A nanobody against a HigA-family antidote protein

The target is an addiction module antidote protein of the HigA family, from Bacteroidota; the sequence used may be just one domain of it. All structures and binding outcomes here are computed, and none comes from an assay.

Target sequence: MSTYKVIGNDGRELRPAFPTHPGEVLEMELEARELKKSSFAMDLRMYPSHFSDILKGRRGISAAIALKLEKALGIDAAFWLRMQMDYDLAIERQKLVEA

Starting nanobody: QVQLVESGGGSVQAGGSLRLSCAASGSISRIPLLAWFRQAPGKGREGVAVILYGQTIGDAVKGRFTISQDNAKNTLYLQMNSLKPEDTAMYYCAASSVVGSTRAIYSPEQYHYWGQGTQVTVSS

Folding the sequences together gives this model.
């Protein structure tokens, strides 16, 4: 987790350099709860390879997956989706700079 | 183990601003849940502002308060603007290494580490 929102005295938001993929947060949360990745994927009715792709940042968290995570972990679907949105925008903005 | 120490409290006239600081003795960069709570006389502890995995949650006190985190300094902040007498309370910094449910992030029972508090008094 490398990004934070900070509001200066003039009300401006300080923007993070590069947001974290929600898969990284999910992996940290599974480790903190001592949950095995493969078992958790099967509980979500998800192929282990698809779940691994999410944790590695190769696959995004869809609304459907976010709702499964909310039910399983108690962390709001909107939290996962906001992180995914921030990550996707950062990637696309970086492409514009490098083009 | 994390020790938390609040500072920056004091007396201020209504309409004024204060910034509270919470210095941590351990690394806060990987702590998933950080928050400010307050307790007014005769009342329970009330969640004021929360950061979950580096994301601010909700609008603190109708947008008048802003929580932020500086990992390099191991410090959590609460910027309080447009202060009112009803904001008078003891303010506490809190942290948890376990998130649990996001429905409980404003509940004091979610938090394992607490500071001793800093008093904020707002006079009319």
């Amino acid at each position: 987790m490398s990004t934070y929102k900070v509001i200066g005295n003039d009300g401006r938001e300080l923007r993070p350099a590069f947001p974290t993929h929600p898969g990284e947060v999910l992996e940290m949360e599974l480790e903190a709860r001592e949950l095995k990745k493969s078992s958790f994927a099967m509980d979500l009715r998800m192929y282990p390879s698809h779940f691994s792709d999410i944790l590695k940042g190769r696959r995004g968290i869809s609304a459907a997956i976010a709702l499964k995570l909310e039910k399983a972990l108690g962390i709001d679907a909107a939290f996962w989706l906001r992180m995914q949105m921030d990550y996707d925008l950062a990637i696309e903005r970086q492409k514009l700079v490098e083009a | 183990q994390v020790q938390l120490v609040e500072s920056g409290g004091g007396s201020v006239q209504a309409g004024g601003s204060l910034r509270l600081s919470c210095a941590a003795s351990g690394s806060i960069s990987r702590i998933p849940l950080l928050a400010w709570f307050r307790q007014a006389p005769g009342k329970g502890r009330e969640g004021v502002a929360v950061i979950l995995y580096g994301q601010t949650i909700g609008d603190a006190v109708k947008g008048r308060f802003t929580i932020s985190q500086d990992n390099a300094k191991n410090t959590l902040y609460l910027q309080m603007n447009s202060l009112k007498p009803e904001d008078t309370a003891m303010y506490y910094c809190a942290a948890s290494s376990v998130v649990g449910s996001t429905r409980a992030i404003y509940s004091p029972e979610q938090y394992h580490y607490w500071g001793q508090g800093t008093q904020v008094t707002v006079s009319s």

Residues are numbered sequentially along each chain, without an antibody numbering scheme. The starting binder sits on the target through two loops. In CDR2, Leu52, Tyr53 and Gln55 gather around the target's helical Phe79. Tyr53 also lies against the target's Val25 and Met28 and hydrogen-bonds to Glu29, while Gln55 reaches Met83. In CDR3, Val99 rests on the target's Glu29 and Ile75, the Gly100 backbone hydrogen-bonds to Arg33, and Thr102 meets the target loop running from Gly74 to Asp76.

Each candidate is made from, and compared with, the best design so far, called the template. All mutations are in the binder.

Problem: Evaluate the effect of Gln55 to Leu and Glu109 to Ser on predicted affinity for the target.

Solution: Predicted affinity increases. In CDR2, Leu55 keeps glutamine's contacts with the target's Phe79 and Met83 and adds Arg82. The pose shifts, and the binder's Thr56 gains a backbone hydrogen bond with Arg82. Position 109, in CDR3, has no steady contact before or after. A nonpolar side chain plausibly suits this greasy patch, though the mutations are not tested separately. This candidate becomes the template.

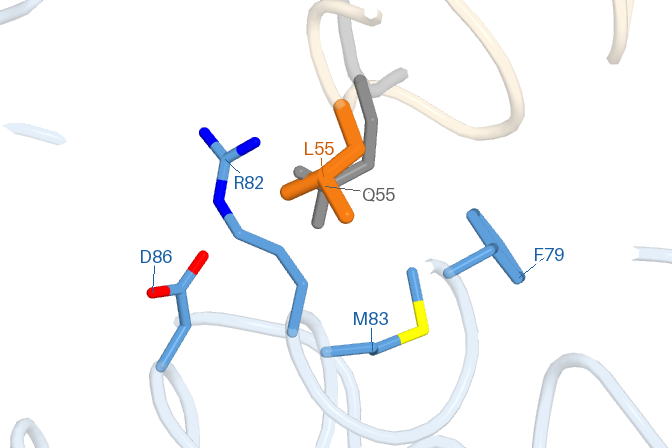
Gln55 to Leu beside target Phe79, Arg82, Met83 and Asp86, with the old side chain gray, the new one orange and target residues blue. In every panel, a dashed line is a polar contact in that particular model; the text goes by what most predictions agree on, which may be fewer bonds.

Problem: What happens to binding with Leu55 to Met and Ile57 to Ser?

Solution: It is predicted to get much weaker, and no reliable pose emerges. In the template, Leu55 lies against the target's Phe79, Arg82 and Met83, while Ile57, also in CDR2, only grazes Phe79. Methionine is more flexible than leucine and serine is small and polar, so either could loosen this nonpolar cluster. The template stays.

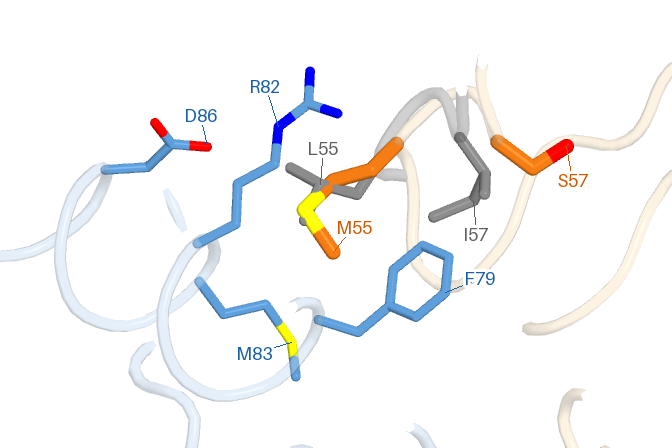
Leu55 to Met and Ile57 to Ser, with target Phe79, Arg82, Met83 and Asp86.

Problem: With Leu55 to Glu and Thr102 to Lys, is binding tightened or loosened?

Solution: Greatly loosened, by the prediction, which cannot place the binder with confidence. Glutamate brings charge to a position beside the target's Phe79. Lysine removes the short hydroxyl-bearing side chain of Thr102, a residue that hydrogen-bonds to the target's Gly74 and Asp76 and rests on Ile75. Either could be costly, and neither is kept.

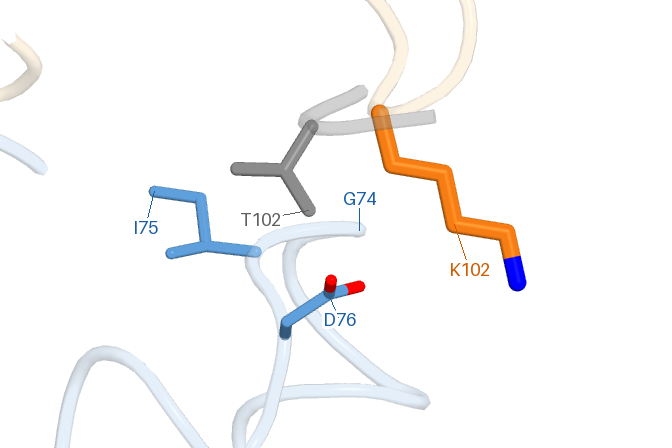
Thr102 to Lys, laid onto the template's pose, with target Gly74, Ile75 and Asp76.

Problem: Do Ser101 to Asp and Ile105 to Gly make the binder bind better?

Solution: Yes, predicted binding goes up. Both sit in CDR3. Ser101 hydrogen-bonds to the backbone of the target's Gly74, which Asp101 only brushes, and position 105 has no steady contact in either form. The pose shifts, bringing the binder's Arg103 against the target's Glu70, a favorable pairing of charges. The mutated residues' own contacts do not explain the gain; the loop may simply settle differently. This candidate becomes the template.

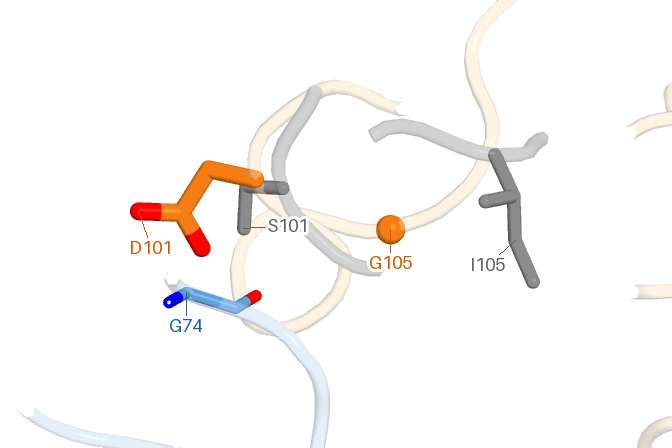
Ser101 to Asp and Ile105 to Gly, with target Gly74.

Problem: Characterise the binding outcome of Ile57 to Leu and Thr102 to Ser.

Solution: Predicted binding is severely impaired. Leu57 grazes the target's Arg82 just as isoleucine does, and Ser102 keeps threonine's hydrogen bonds and its contact with the target's Ile75. However, the pose shifts and the binder's Arg103 leaves Glu70. The loss of branching near the backbone at both positions may alter the loops, but the local contacts offer no explanation. The template stays.

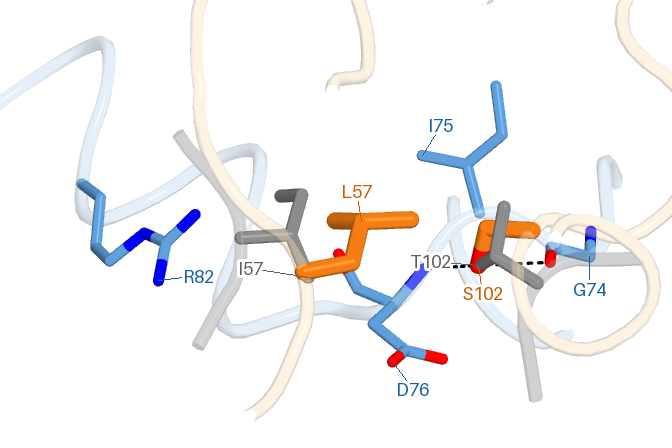
Thr102 to Ser and Ile57 to Leu, with target Gly74, Ile75, Asp76 and Arg82.

Problem: Evaluate the effect of Leu55 to Phe and Thr56 to Ile on affinity.

Solution: Predicted affinity decreases sharply. In the current template, Leu55 touches the target's Phe79 and Arg82; Phe55 touches Phe79 and Met83 instead. Ile56 loses threonine's backbone hydrogen bond with Arg82 and merely skims the target's Thr3, Tyr4 and Lys5. The binder's Arg103 also loses Glu70 as the pose moves. The added bulk may push CDR2 out of position. Both mutations are dropped.

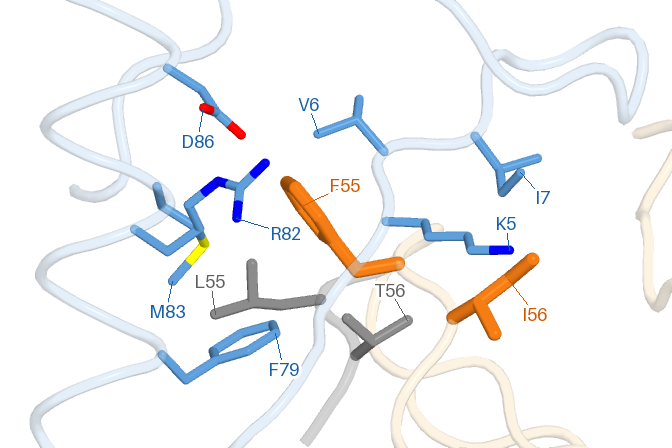
Leu55 to Phe and Thr56 to Ile, with target residues including Lys5, Phe79, Arg82 and Met83.

Problem: What happens to binding if we go with Leu52 to Ala and Gly54 to Val?

Solution: It becomes far weaker in the prediction, with no dependable pose. Alanine removes most of the side chain that Leu52 lays against the target's Phe79. Gly54 makes no steady contact, but glycine permits backbone angles that valine resists, which could matter within CDR2. The template stays.

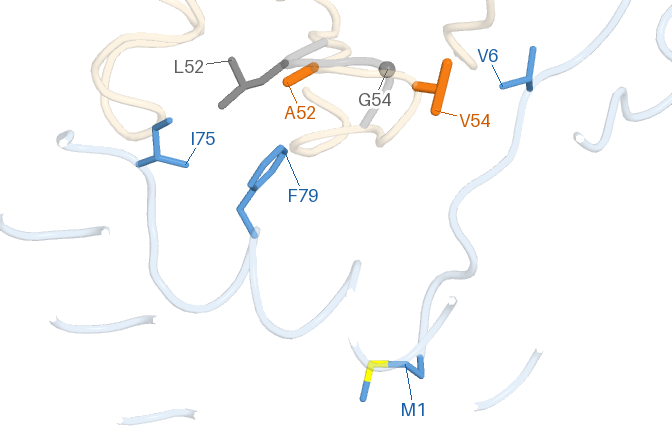
Leu52 to Ala and Gly54 to Val, with target Met1, Val6, Ile75 and Phe79.

Problem: With Leu52 to Val and Tyr53 to Ile, is binding tightened or loosened?

Solution: It is expected to loosen greatly, and the binder's placement is uncertain. Tyr53 spreads its ring over the target's Val25, Met28, Glu29 and Phe79 and hydrogen-bonds to Glu29. Isoleucine has neither ring nor hydroxyl, and valine shortens the reach from position 52 toward Phe79. Staying nonpolar is apparently not enough for this pair, which is discarded.

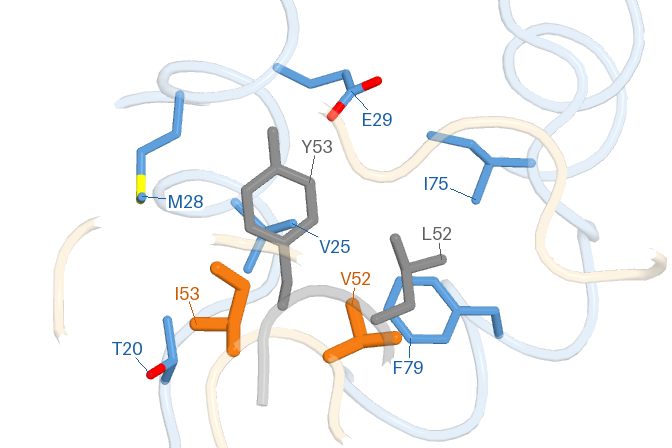
Tyr53 to Ile and Leu52 to Val, with target residues including Val25, Met28, Glu29 and Phe79.

Problem: Do Gly100 to Phe and Tyr106 to Ile improve binding?

Solution: No, the candidate is predicted to bind much worse. Gly100 just brushes the target's Gly74, and the large Phe100 ring manages only glancing contact with Leu73 and Gly74. Ile106 loses tyrosine's faint touch on the target's Asp76. The pose shifts and the binder's Thr102 comes off Ile75, suggesting that CDR3 is disturbed for little return. The template stays.

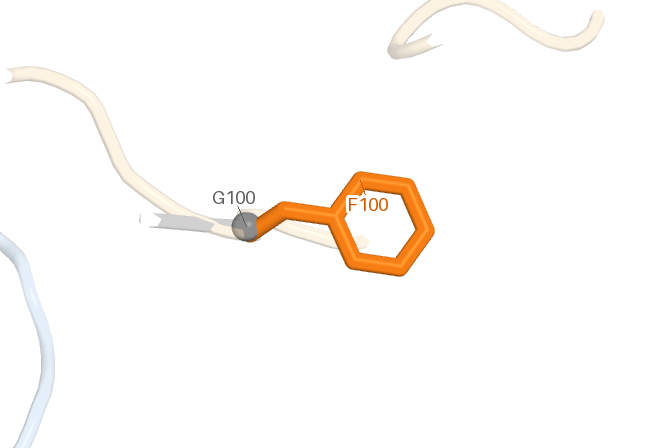
Gly100 to Phe, with no target residue near enough to be drawn.

Problem: Characterise the binding outcome of Gly54 to Pro and Thr102 to Val.

Solution: Computed binding is heavily impaired, and no trustworthy pose is found. Valine resembles threonine in shape but lacks a hydroxyl to offer the target's Gly74 to Asp76 loop. Proline restricts the CDR2 backbone where glycine leaves it free. The blame cannot be divided between them, and neither is kept.

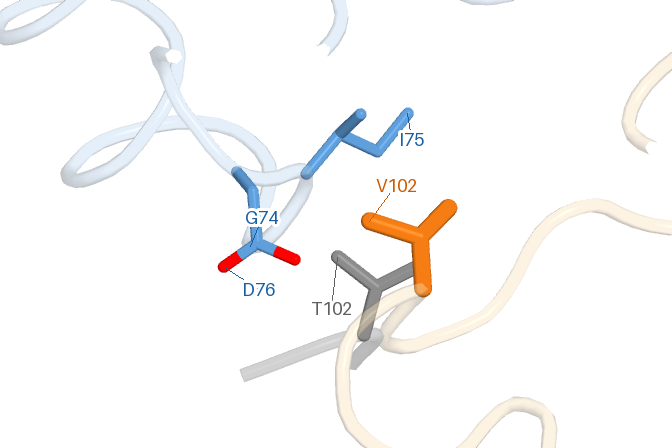
Thr102 to Val, laid onto the template's pose, with target Gly74, Ile75 and Asp76.

Problem: Evaluate the effect of Gly54 to Tyr and Thr102 to Lys on affinity.

Solution: Predicted affinity falls steeply, leaving the pose unresolved. Lysine might seem a good partner for the target's Asp76, but it is probably too long to reproduce threonine's close hydrogen bonds. Tyrosine at position 54, like valine and proline, takes away glycine's backbone freedom. The template stays.

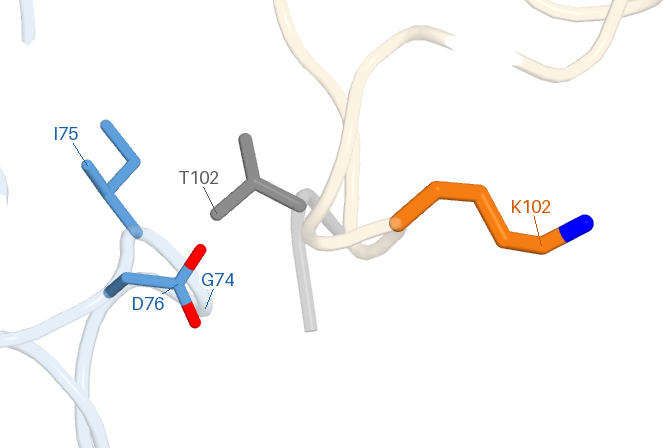
Thr102 to Lys, overlaid on the template's pose, beside target Gly74, Ile75 and Asp76.

Problem: What happens to binding with Val99 to Ile and Asp101 to Leu?

Solution: It is predicted to weaken greatly, with no convincing pose. Val99 fits against the target's Glu29 and Ile75, where an extra carbon may crowd it. Asp101 hardly touches the target, so leucine there could trade a water-friendly group for exposed grease. Neither mutation is carried forward.

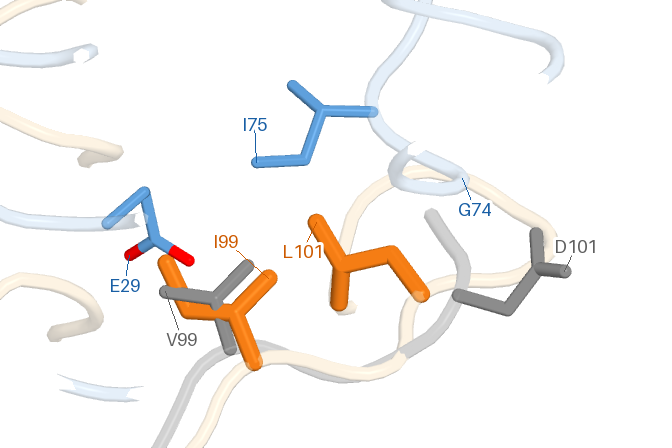
Val99 to Ile and Asp101 to Leu, laid onto the template's pose, with target Glu29, Gly74 and Ile75.

Problem: With Leu52 to Met and Arg103 to Leu, is binding tightened or loosened?

Solution: Loosened a great deal, as modelled. Met52 still lies on the target's Phe79, but Leu103 lacks arginine's charge and reach and loses the target's Glu70. In the shifted pose, the binder's Val99 leaves Glu29 and Thr102 loses a hydrogen bond to the Gly74 backbone. The lost contacts cluster in CDR3, although either mutation could move the pose. The template stays.

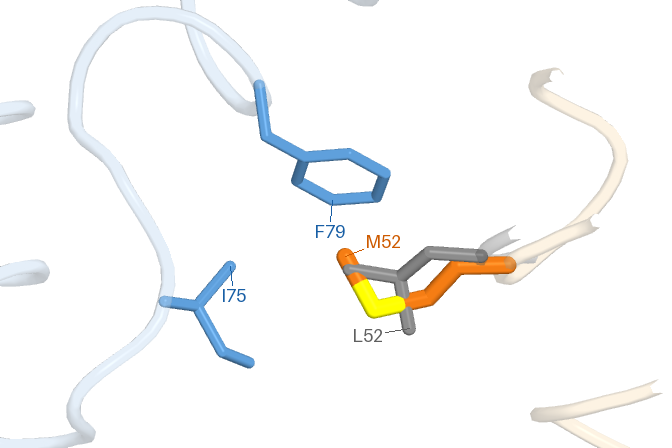
Leu52 to Met, with target Ile75 and Phe79.

Problem: Do Thr56 to Tyr and Tyr106 to Arg make the binder bind better?

Solution: No, predicted binding is far worse, and the complex has no reliable arrangement. Thr56 bonds to the target's Arg82 through backbone, which tyrosine could do in principle, but a larger side chain may displace the loop. Tyr106 only grazes the target's Asp76, and an opposite charge there does not rescue the candidate. Both are dropped.

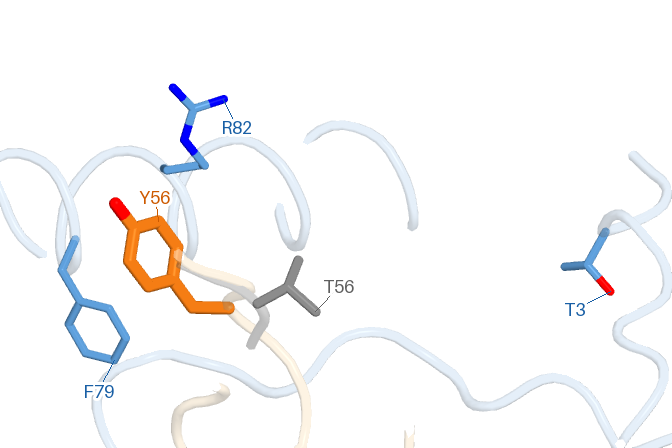
Thr56 to Tyr, with target Thr3, Phe79 and Arg82.

Problem: Characterise the binding outcome of Tyr53 to Ser and Asp101 to Phe.

Solution: Binding is predicted to be badly impaired, with no settled pose. Serine keeps a hydroxyl but is probably too short to reach the target's Glu29, and it cannot cover Val25, Met28 and Phe79 as tyrosine does. Phe101 adds a nonpolar ring where aspartate scarcely meets the target. The template stays.

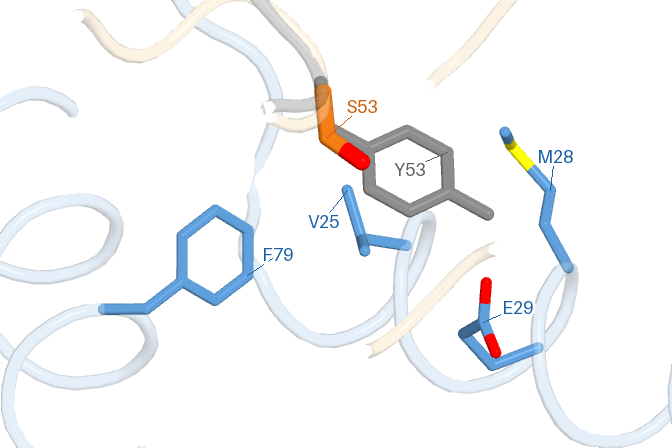
Tyr53 to Ser, laid onto the template's pose, with target Val25, Met28, Glu29 and Phe79.

Problem: Evaluate the effect of Leu55 to Gln and Asp101 to Ser on affinity.

Solution: Predicted affinity decreases greatly. Both mutations restore starting residues. Gln55 keeps the target's Phe79 but exchanges Arg82 for Met83, and Ser101 rests against Gly74. As the pose shifts, the binder's Thr102 gains packing on Asp76, but Arg103 loses Glu70. Since Gly105 and Ser109 remain, those two appear insufficient alone: Leu55, Asp101 or both matter. The template stays.

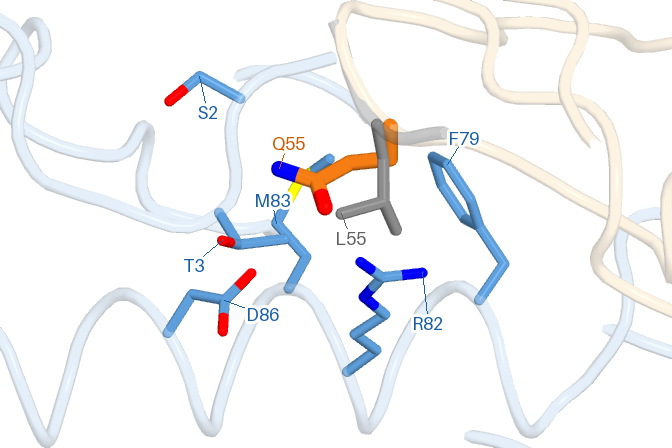
Leu55 to Gln, with target residues including Phe79, Arg82, Met83 and Asp86.

The best design overall is the fourth candidate, carrying Gln55 to Leu, Ser101 to Asp, Ile105 to Gly and Glu109 to Ser. It is predicted to bind far better than the start, with a confidently modelled interface.

Final sequence: QVQLVESGGGSVQAGGSLRLSCAASGSISRIPLLAWFRQAPGKGREGVAVILYGLTIGDAVKGRFTISQDNAKNTLYLQMNSLKPEDTAMYYCAASSVVGDTRAGYSPSQYHYWGQGTQVTVSS

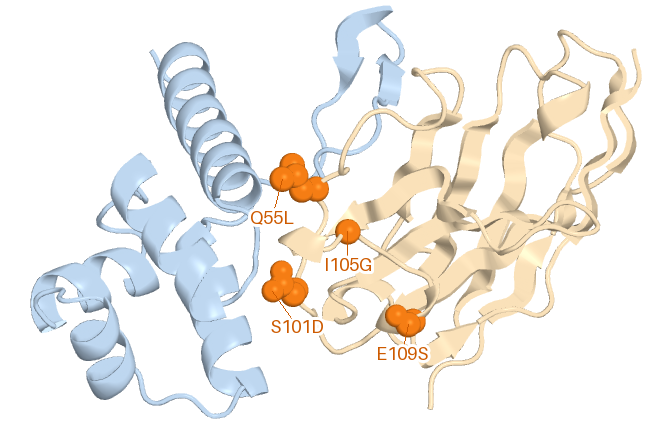
The whole final complex, with the target pale blue, the binder pale orange and the side chains that differ from the start as orange spheres.

Because the mutations come in pairs, the needs of single positions are inferences. In CDR2, the predictions favor leucines at 52 and 55 against the target's Phe79, and a tyrosine at 53 that covers Val25 and Met28 while hydrogen-bonding to Glu29. They also favor a flexible Gly54 and a compact Thr56, whose backbone bonds with the target's Arg82.

In CDR3, they favor a small nonpolar Val99 against the target's Glu29 and Ile75, aspartate at 101, threonine at 102 to hydrogen-bond with the Gly74 to Asp76 loop, and a long, positive Arg103 beside Glu70. They argue against smaller side chains at 52 and 53, added bulk at 54, 56 and 100, nonpolar residues at 101, and replacing Thr102 or Leu55, even with close chemical relatives.